The target is a DUF4279 domain-containing protein from Burkholderiaceae, possibly just one domain of it: MSACSRTYVTLCIYGSDADAMNRMADEIKISPTRTSNRNGLLGWFFETKELDSVDVADHLDLLLRELEAYGVDMKKIKEMGCWYRTYCFWSSVSGNGGPALQPKQMAALASLDMELHFDLWFDPPEEE

The starting binder is a 64-residue minibinder: GGPEPEDLSNYVPVTAETLKEFIDLFKSPEVEIIRILIIISKEGVKIYFEFIFKDGKTRKRFVI

In silico complex, binder last:
């Protein structure tokens, strides 16, 4: 049984200029799963959480395939005044474990100059 | 937590003065969840710990 109870990844694109974010959204063409406005900080999110998998590699494959399918140019996204990162949610059914990435996935993220954030949630170990 | 940017300014550095409290929290029966935020970038790795207490309102935050 996997140590993971829930995992998904999110491509996060942020901006503070509504016109820039609208141009970014038109350029990227991927439909976001969610957007936000937090006191003028605008967020665009593509979340893989509908994929029923506890393997983070499956979630990263889904994201990377979407970027490839739409020909997304992350350098152009930066030039529009936006910034981005990949967020990885991962929770354990125990006090151990962690997400694992394949070498090809690490290479793909590096080629995109993609920051990776891990948000890991653990139950504390049971004391006897 | 979530994908929105977080305000990380309230995380306390782990130092000689805070080390014992930090270590003791891993053994505390009052802690329900340990959340670890790891930021990996070309500038380096930053690790943020949040101990979420069973009382539903207490959180202790440390950074390495």
């Amino acid at each position: 049984m996997s140590a993971c109870s829930r995992t998904y990844v999110t491509l996060c694109i942020y901006g503070s200029d509504a016109d820039a974010m609208n141009r970014m959204a038109d350029e990227i063409k991927i439909s976001p799963t969610r957007t936000s406005n937090r006191n003028g900080l605008l967020g665009w999110f593509f979340e893989t959480k509908e994929l029923d998998s506890v393997d983070v590699a499956d979630h990263l494959d889904l994201l990377l395939r979407e970027l490839e399918a739409y020909g997304v140019d992350m350098k152009k996204i930066k030039e529009m005044g936006c910034w981005y990162r990949t967020y990885c949610f991962w929770s354990s059914v125990s006090g151990n474990g962690g997400p694992a990435l394949q070498p090809k996935q690490m290479a793909a993220l590096a080629s995109l100059d993609m920051e990776l954030h891990f948000d890991l949630w653990f139950d504390p170990p049971e004391e006897e | 937590g979530g994908p929105e940017p977080e305000d990380l300014s309230n995380y306390v550095p782990v130092t000689a003065e805070t080390l014992k409290e930090f270590i003791d929290l891993f053994k505390s029966p009052e802690v329900e969840i340990i959340r670890i935020l790891i930021i990996i970038s070309k500038e380096g790795v930053k690790i943020y710990f949040e101990f979420i207490f069973k009382d539903g309102k207490t959180r202790k935050r440390f950074v390495i």

The binder's first strand, around residues 33 to 40, pairs through backbone hydrogen bonds with target L116, F118, L120 and F122. Its N-terminal loop lies across a sheet surface bearing target T10, Y14, R34, R38, F45 and Y87. All structures and effects here come from computation, not experiment. Mutations always refer to the binder, and each design is compared with the baseline, the best so far.

Consider P5F with R35Y. Does the pair raise, lower or preserve predicted binding? It lowers it. Binder P5 originally rests against target Y14 and L41, while R35 forms a salt bridge with target D119 and leans on W121. Tyrosine cannot supply that charge, but the variant has no reliable pose, so the cause stays open.

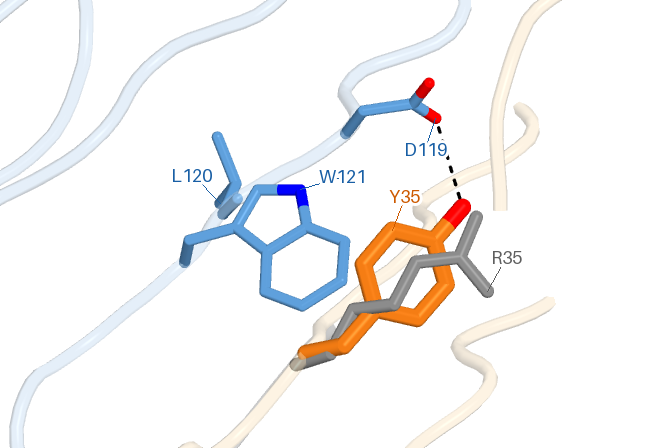
R35Y beside target D119, L120 and W121, with the old side chain gray, the new one orange and target residues blue. These views use one predicted model apiece and draw its polar contacts as dashes; some don't hold up in repeat predictions, and the text doesn't count them.

Following R35L and L37Y, how does the binder compare with the baseline? It is predicted to bind worse. Both original side chains meet target D119, and the new complex cannot be modelled with confidence. Losing the arginine's salt bridge is again a plausible cause, though not an isolated one.

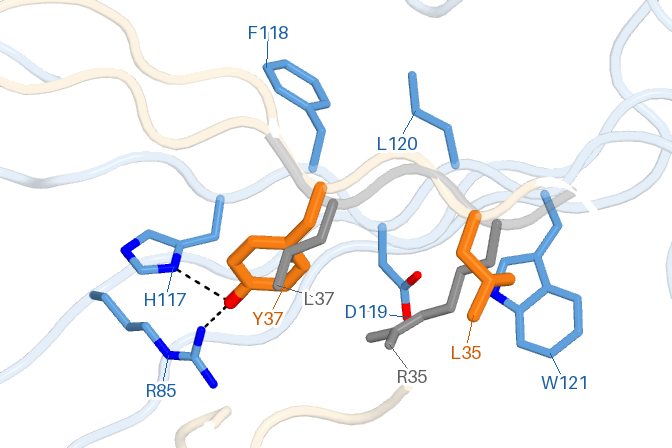
R35L and L37Y near target H117, F118, D119 and W121.

Suppose we claim that I36M with I52W binds about as well as the baseline. True or false? True, as predicted. Methionine keeps the backbone bond to target L120 and the contact with F122, while tryptophan, on the binder's second strand, still meets target W121. Binder E4 gains a salt bridge to target R38, without evident benefit. We keep neither mutation.

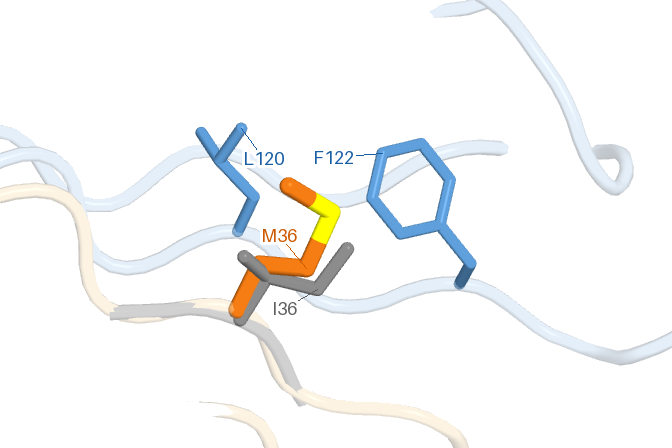
I36M with target L120 and F122.

What does E4Q do to predicted binding? It lowers it. The loop glutamate pairs with target R34 and lies against R38 and F45. Glutamine is similar in size but neutral, so charge probably matters near these arginines, although no dependable pose emerges to confirm it.

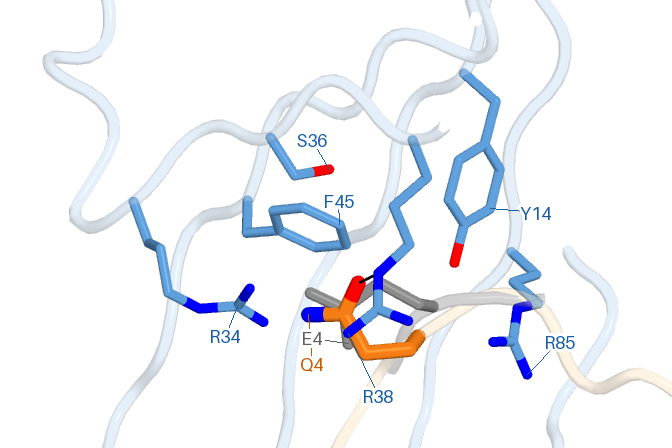
E4Q among target R34, S36, R38 and F45.

After P3D and I33K, how does the binder compare? It is predicted to bind better, and becomes the baseline. Aspartate trades proline's contacts with target T10, F45 and Y87, and its backbone bonds to Y14 and R85, for salt bridges to R34 and R38. Lysine keeps the contact with target W121 and adds a bridge to D123. Each complements the local charge, so either could contribute.

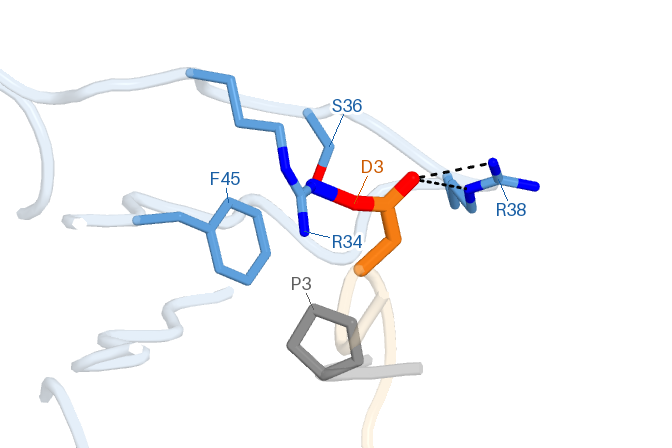
P3D near target R34, S36, R38 and F45, with the old binder laid onto the new pose.

Is it true that F26L with L37V leaves binding about equal? No, the prediction is worse. Helix position 26 only grazes target P125 with either residue, while the shorter valine loses leucine's firm contact with target D119. That loss, or altered packing within the binder, may be responsible.

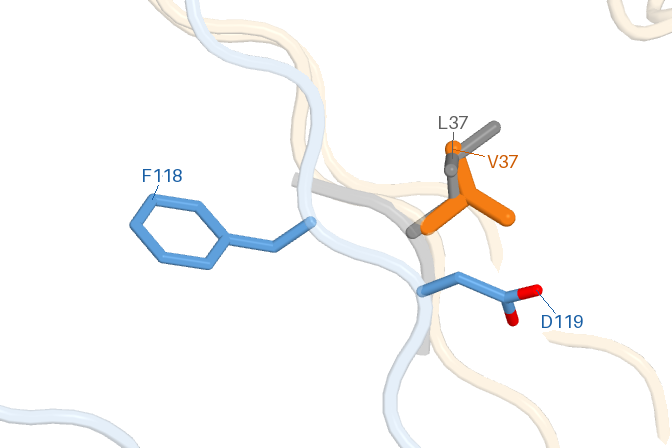
L37V beside target F118 and D119.

Consider I36W. Does it raise, lower or preserve predicted binding? It raises it, and we carry it forward. The backbone bond to target L120 remains, and the side chain now covers L120 as well as F122. A broad ring apparently fills this hydrophobic patch in a way that isoleucine and methionine do not.

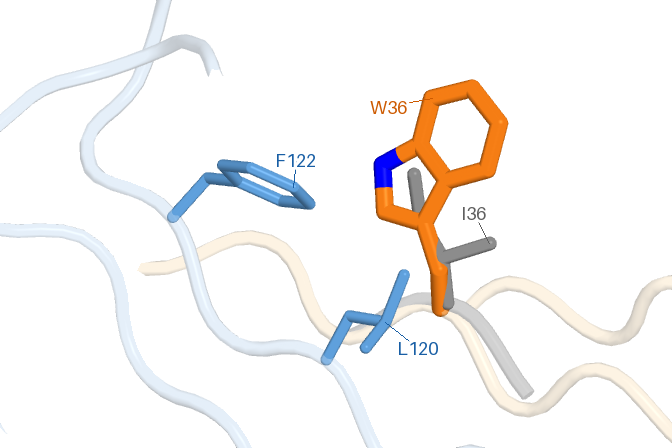
I36W with target L120 and F122.

Following G2S, where does the binder stand? Its predicted binding is comparable, so the baseline stays. Glycine's backbone bond to target R85 gives way to glancing contacts with R34, F45, R85 and Y87. Serine seems too small to gain much here.

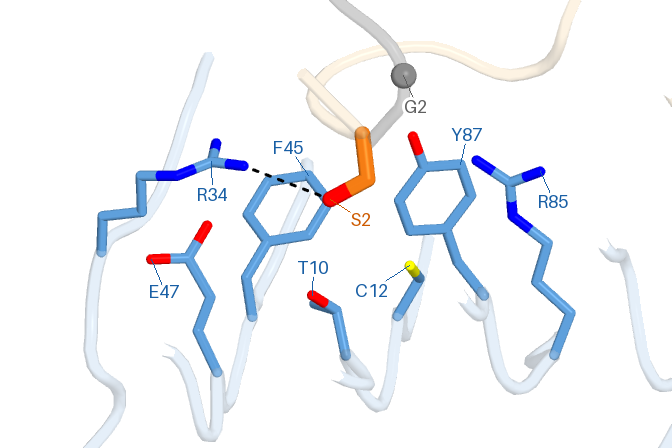
G2S near target R34, F45, R85 and Y87.

True or false: G2Y with E32K binds about as well as the baseline? False; it is predicted to bind better, and both mutations stay. Tyrosine lies against target T10, C12, F45, E47 and Y87, hydrogen bonds to T10 and E47, and bonds through its backbone to Y14. Binder E4 and P5 give up some contacts, and K32 merely brushes target P124. Tyrosine looks the likelier contributor, though the charge reversal may help too.

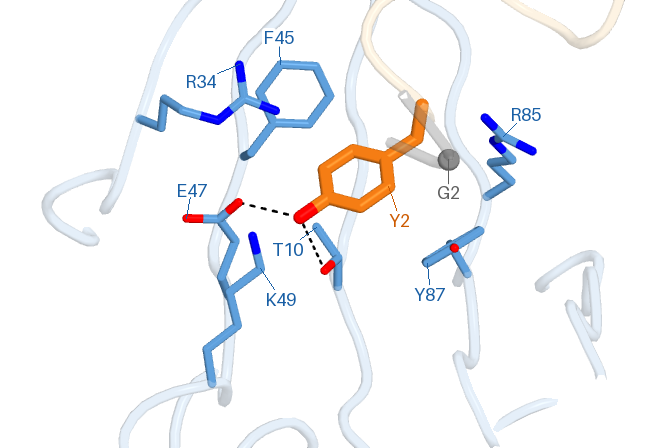
G2Y among target T10, F45, E47 and Y87.

Take I34H, I52F and K54R together. Which way does predicted binding move? Up, giving a new baseline. Histidine keeps the backbone bond to target F122 and shifts its side-chain contact from P124 to F122. Phenylalanine still meets target W121, and arginine bridges to E126, where lysine had no lasting contact. Binder K32 also bridges to target D123 and E126, while K33 loses its bridge. We cannot divide the credit.

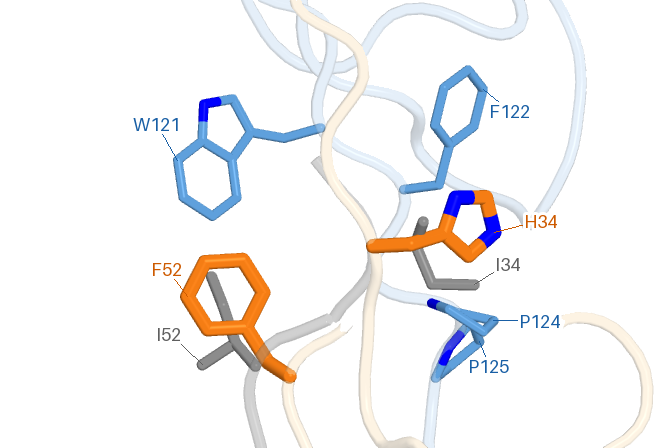
I34H and I52F near target W121, F122 and P124.

With K32Y and H34Y, how does the binder compare? It is predicted to bind worse. Y34 retains the target F122 contacts and adds P124, but Y32 cannot form lysine's bridges to D123 and E126. Binder R54 loses its bridge too, although K33 regains one. Weaker charge pairing with the target's acidic tail is a reasonable explanation.

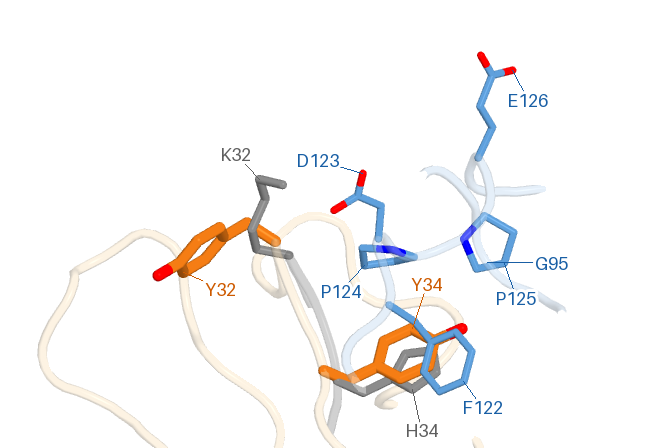
K32Y and H34Y near target F122, D123, P124 and E126.

Would you accept that E30K leaves binding about the same? The prediction says otherwise: it binds better, and becomes the baseline. Neither residue at this loop position holds a steady contact with the target, so contacts cannot explain it. Longer-range attraction to the acidic target is one possibility.

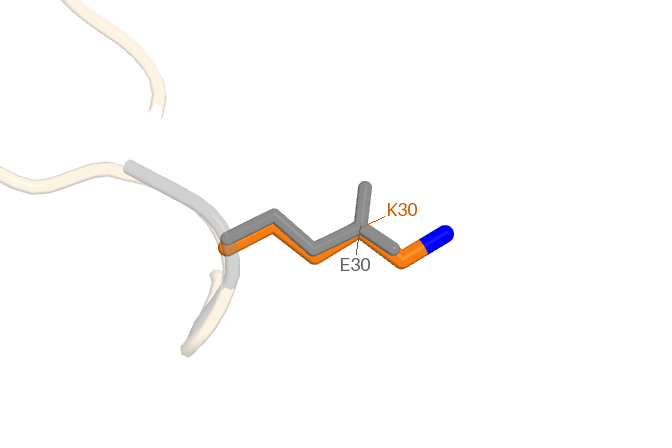
E30K, with no target residue near enough to be drawn.

Now consider K33I. Is predicted binding raised, lowered or preserved? Lowered. Isoleucine keeps the contacts with target W121 and D123 and adds F122, but binder R54 loses its bridge to target E126. Positive charge seems worth more here than extra hydrophobic contact, even when the lysine has no salt bridge itself.

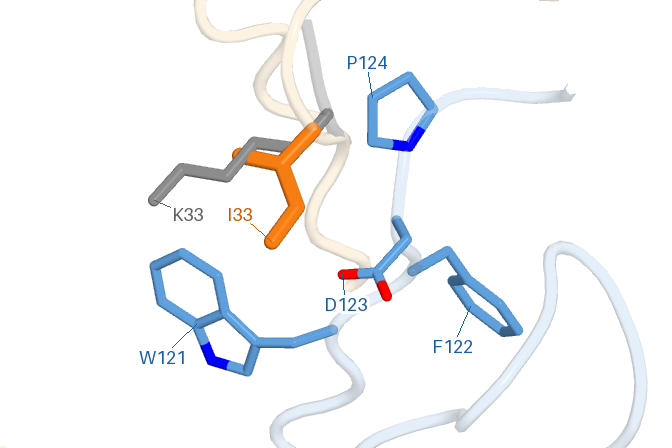
K33I beside target W121, F122 and D123.

Following E4F, how does the binder fare? It is predicted to bind far worse. The ring keeps glutamate's contact with target R38 and adds L41, but neighbouring binder D3 loses its contact and salt bridge with R38. Together with E4Q, this suggests that the loop needs the acid, and that bulk may also disturb it.

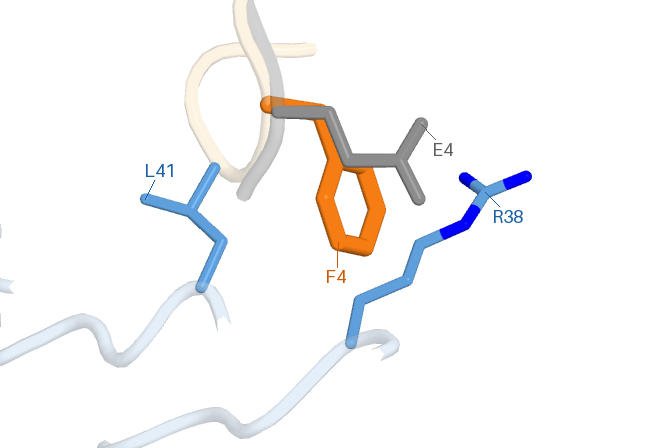
E4F with target R38 and L41.

Someone claims that Y2F binds about as well as the baseline. True or false? False; it is predicted to bind far worse. The ring still meets target T10, C12, F45 and Y87, but the hydrogen bonds to T10 and E47 vanish, as does the backbone bond to R85. Only a hydroxyl has been removed, so that group appears to anchor the loop.

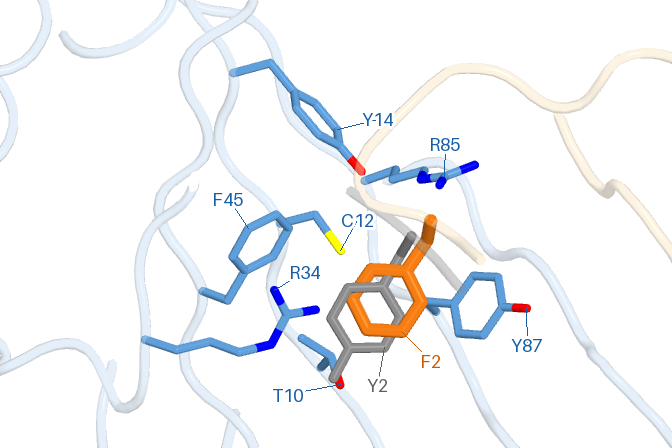
Y2F among target T10, C12, F45 and Y87.

Consider E4Q with I38F. What happens to predicted binding? It drops a long way. Glutamine still touches target R38, and phenylalanine keeps the F118 contacts while reaching L120, but binder Y2 loses its backbone bond to target R85. Since E4Q was unfavorable alone earlier, we cannot blame the new ring.

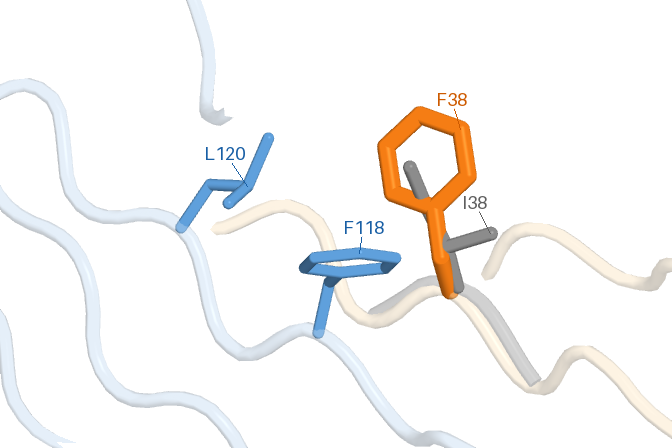
I38F with target F118 and L120.

After L37F and I39L, how does the binder compare? It is predicted to bind worse. F37 meets target H117, F118 and D119, which is more than leucine manages, but L39 keeps only H117 and releases E115. Binder I40 loses its backbone bond to target L116, and S41 and Y2 lose contacts too. The pair may be loosening this end of the strand pairing.

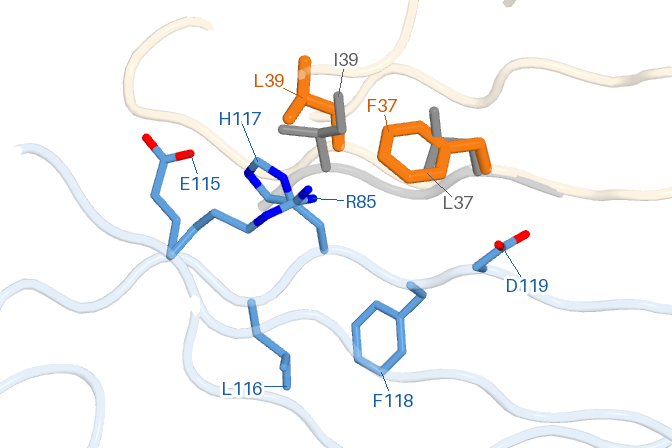
L37F and I39L along target E115, H117, F118 and D119.

The best design overall therefore carries G2Y, P3D, E30K, E32K, I33K, I34H, I36W, I52F and K54R. It has a confidently modelled interface and is predicted to bind far better than the starting binder: GYDEPEDLSNYVPVTAETLKEFIDLFKSPKVKKHRWLIIISKEGVKIYFEFFFRDGKTRKRFVI

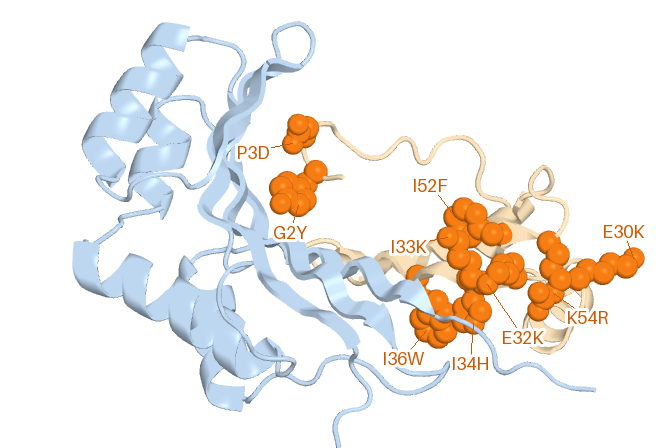
The final complex, with the target pale blue, the binder pale orange and side chains that differ from the start as orange spheres.

So what does this target want? The predictions favor a binder strand whose positions 34, 36, 38 and 40 pair with the backbone of target F122, L120, F118 and L116. Position 36 does best with a large aromatic over L120 and F122. Binder R35 against target D119, and a hydrophobic residue at 52 against W121, accompany that pairing.

In the N-terminal loop, the predictions favor tyrosine at 2, its ring against target F45 and Y87 and its hydroxyl reaching T10 and E47, followed by acids at 3 and 4 near target R34 and R38. Toward the target's acidic tail, around D123 and E126, they favor positive binder residues, with direct support at 30 and 33 and support from combined mutations at 32 and 54.

They argue against removing the hydroxyl at 2, neutralizing 4, or exchanging those positive charges for hydrophobic bulk. Replacing R35, L37 or I39 also calls for caution, though each was changed only alongside another mutation.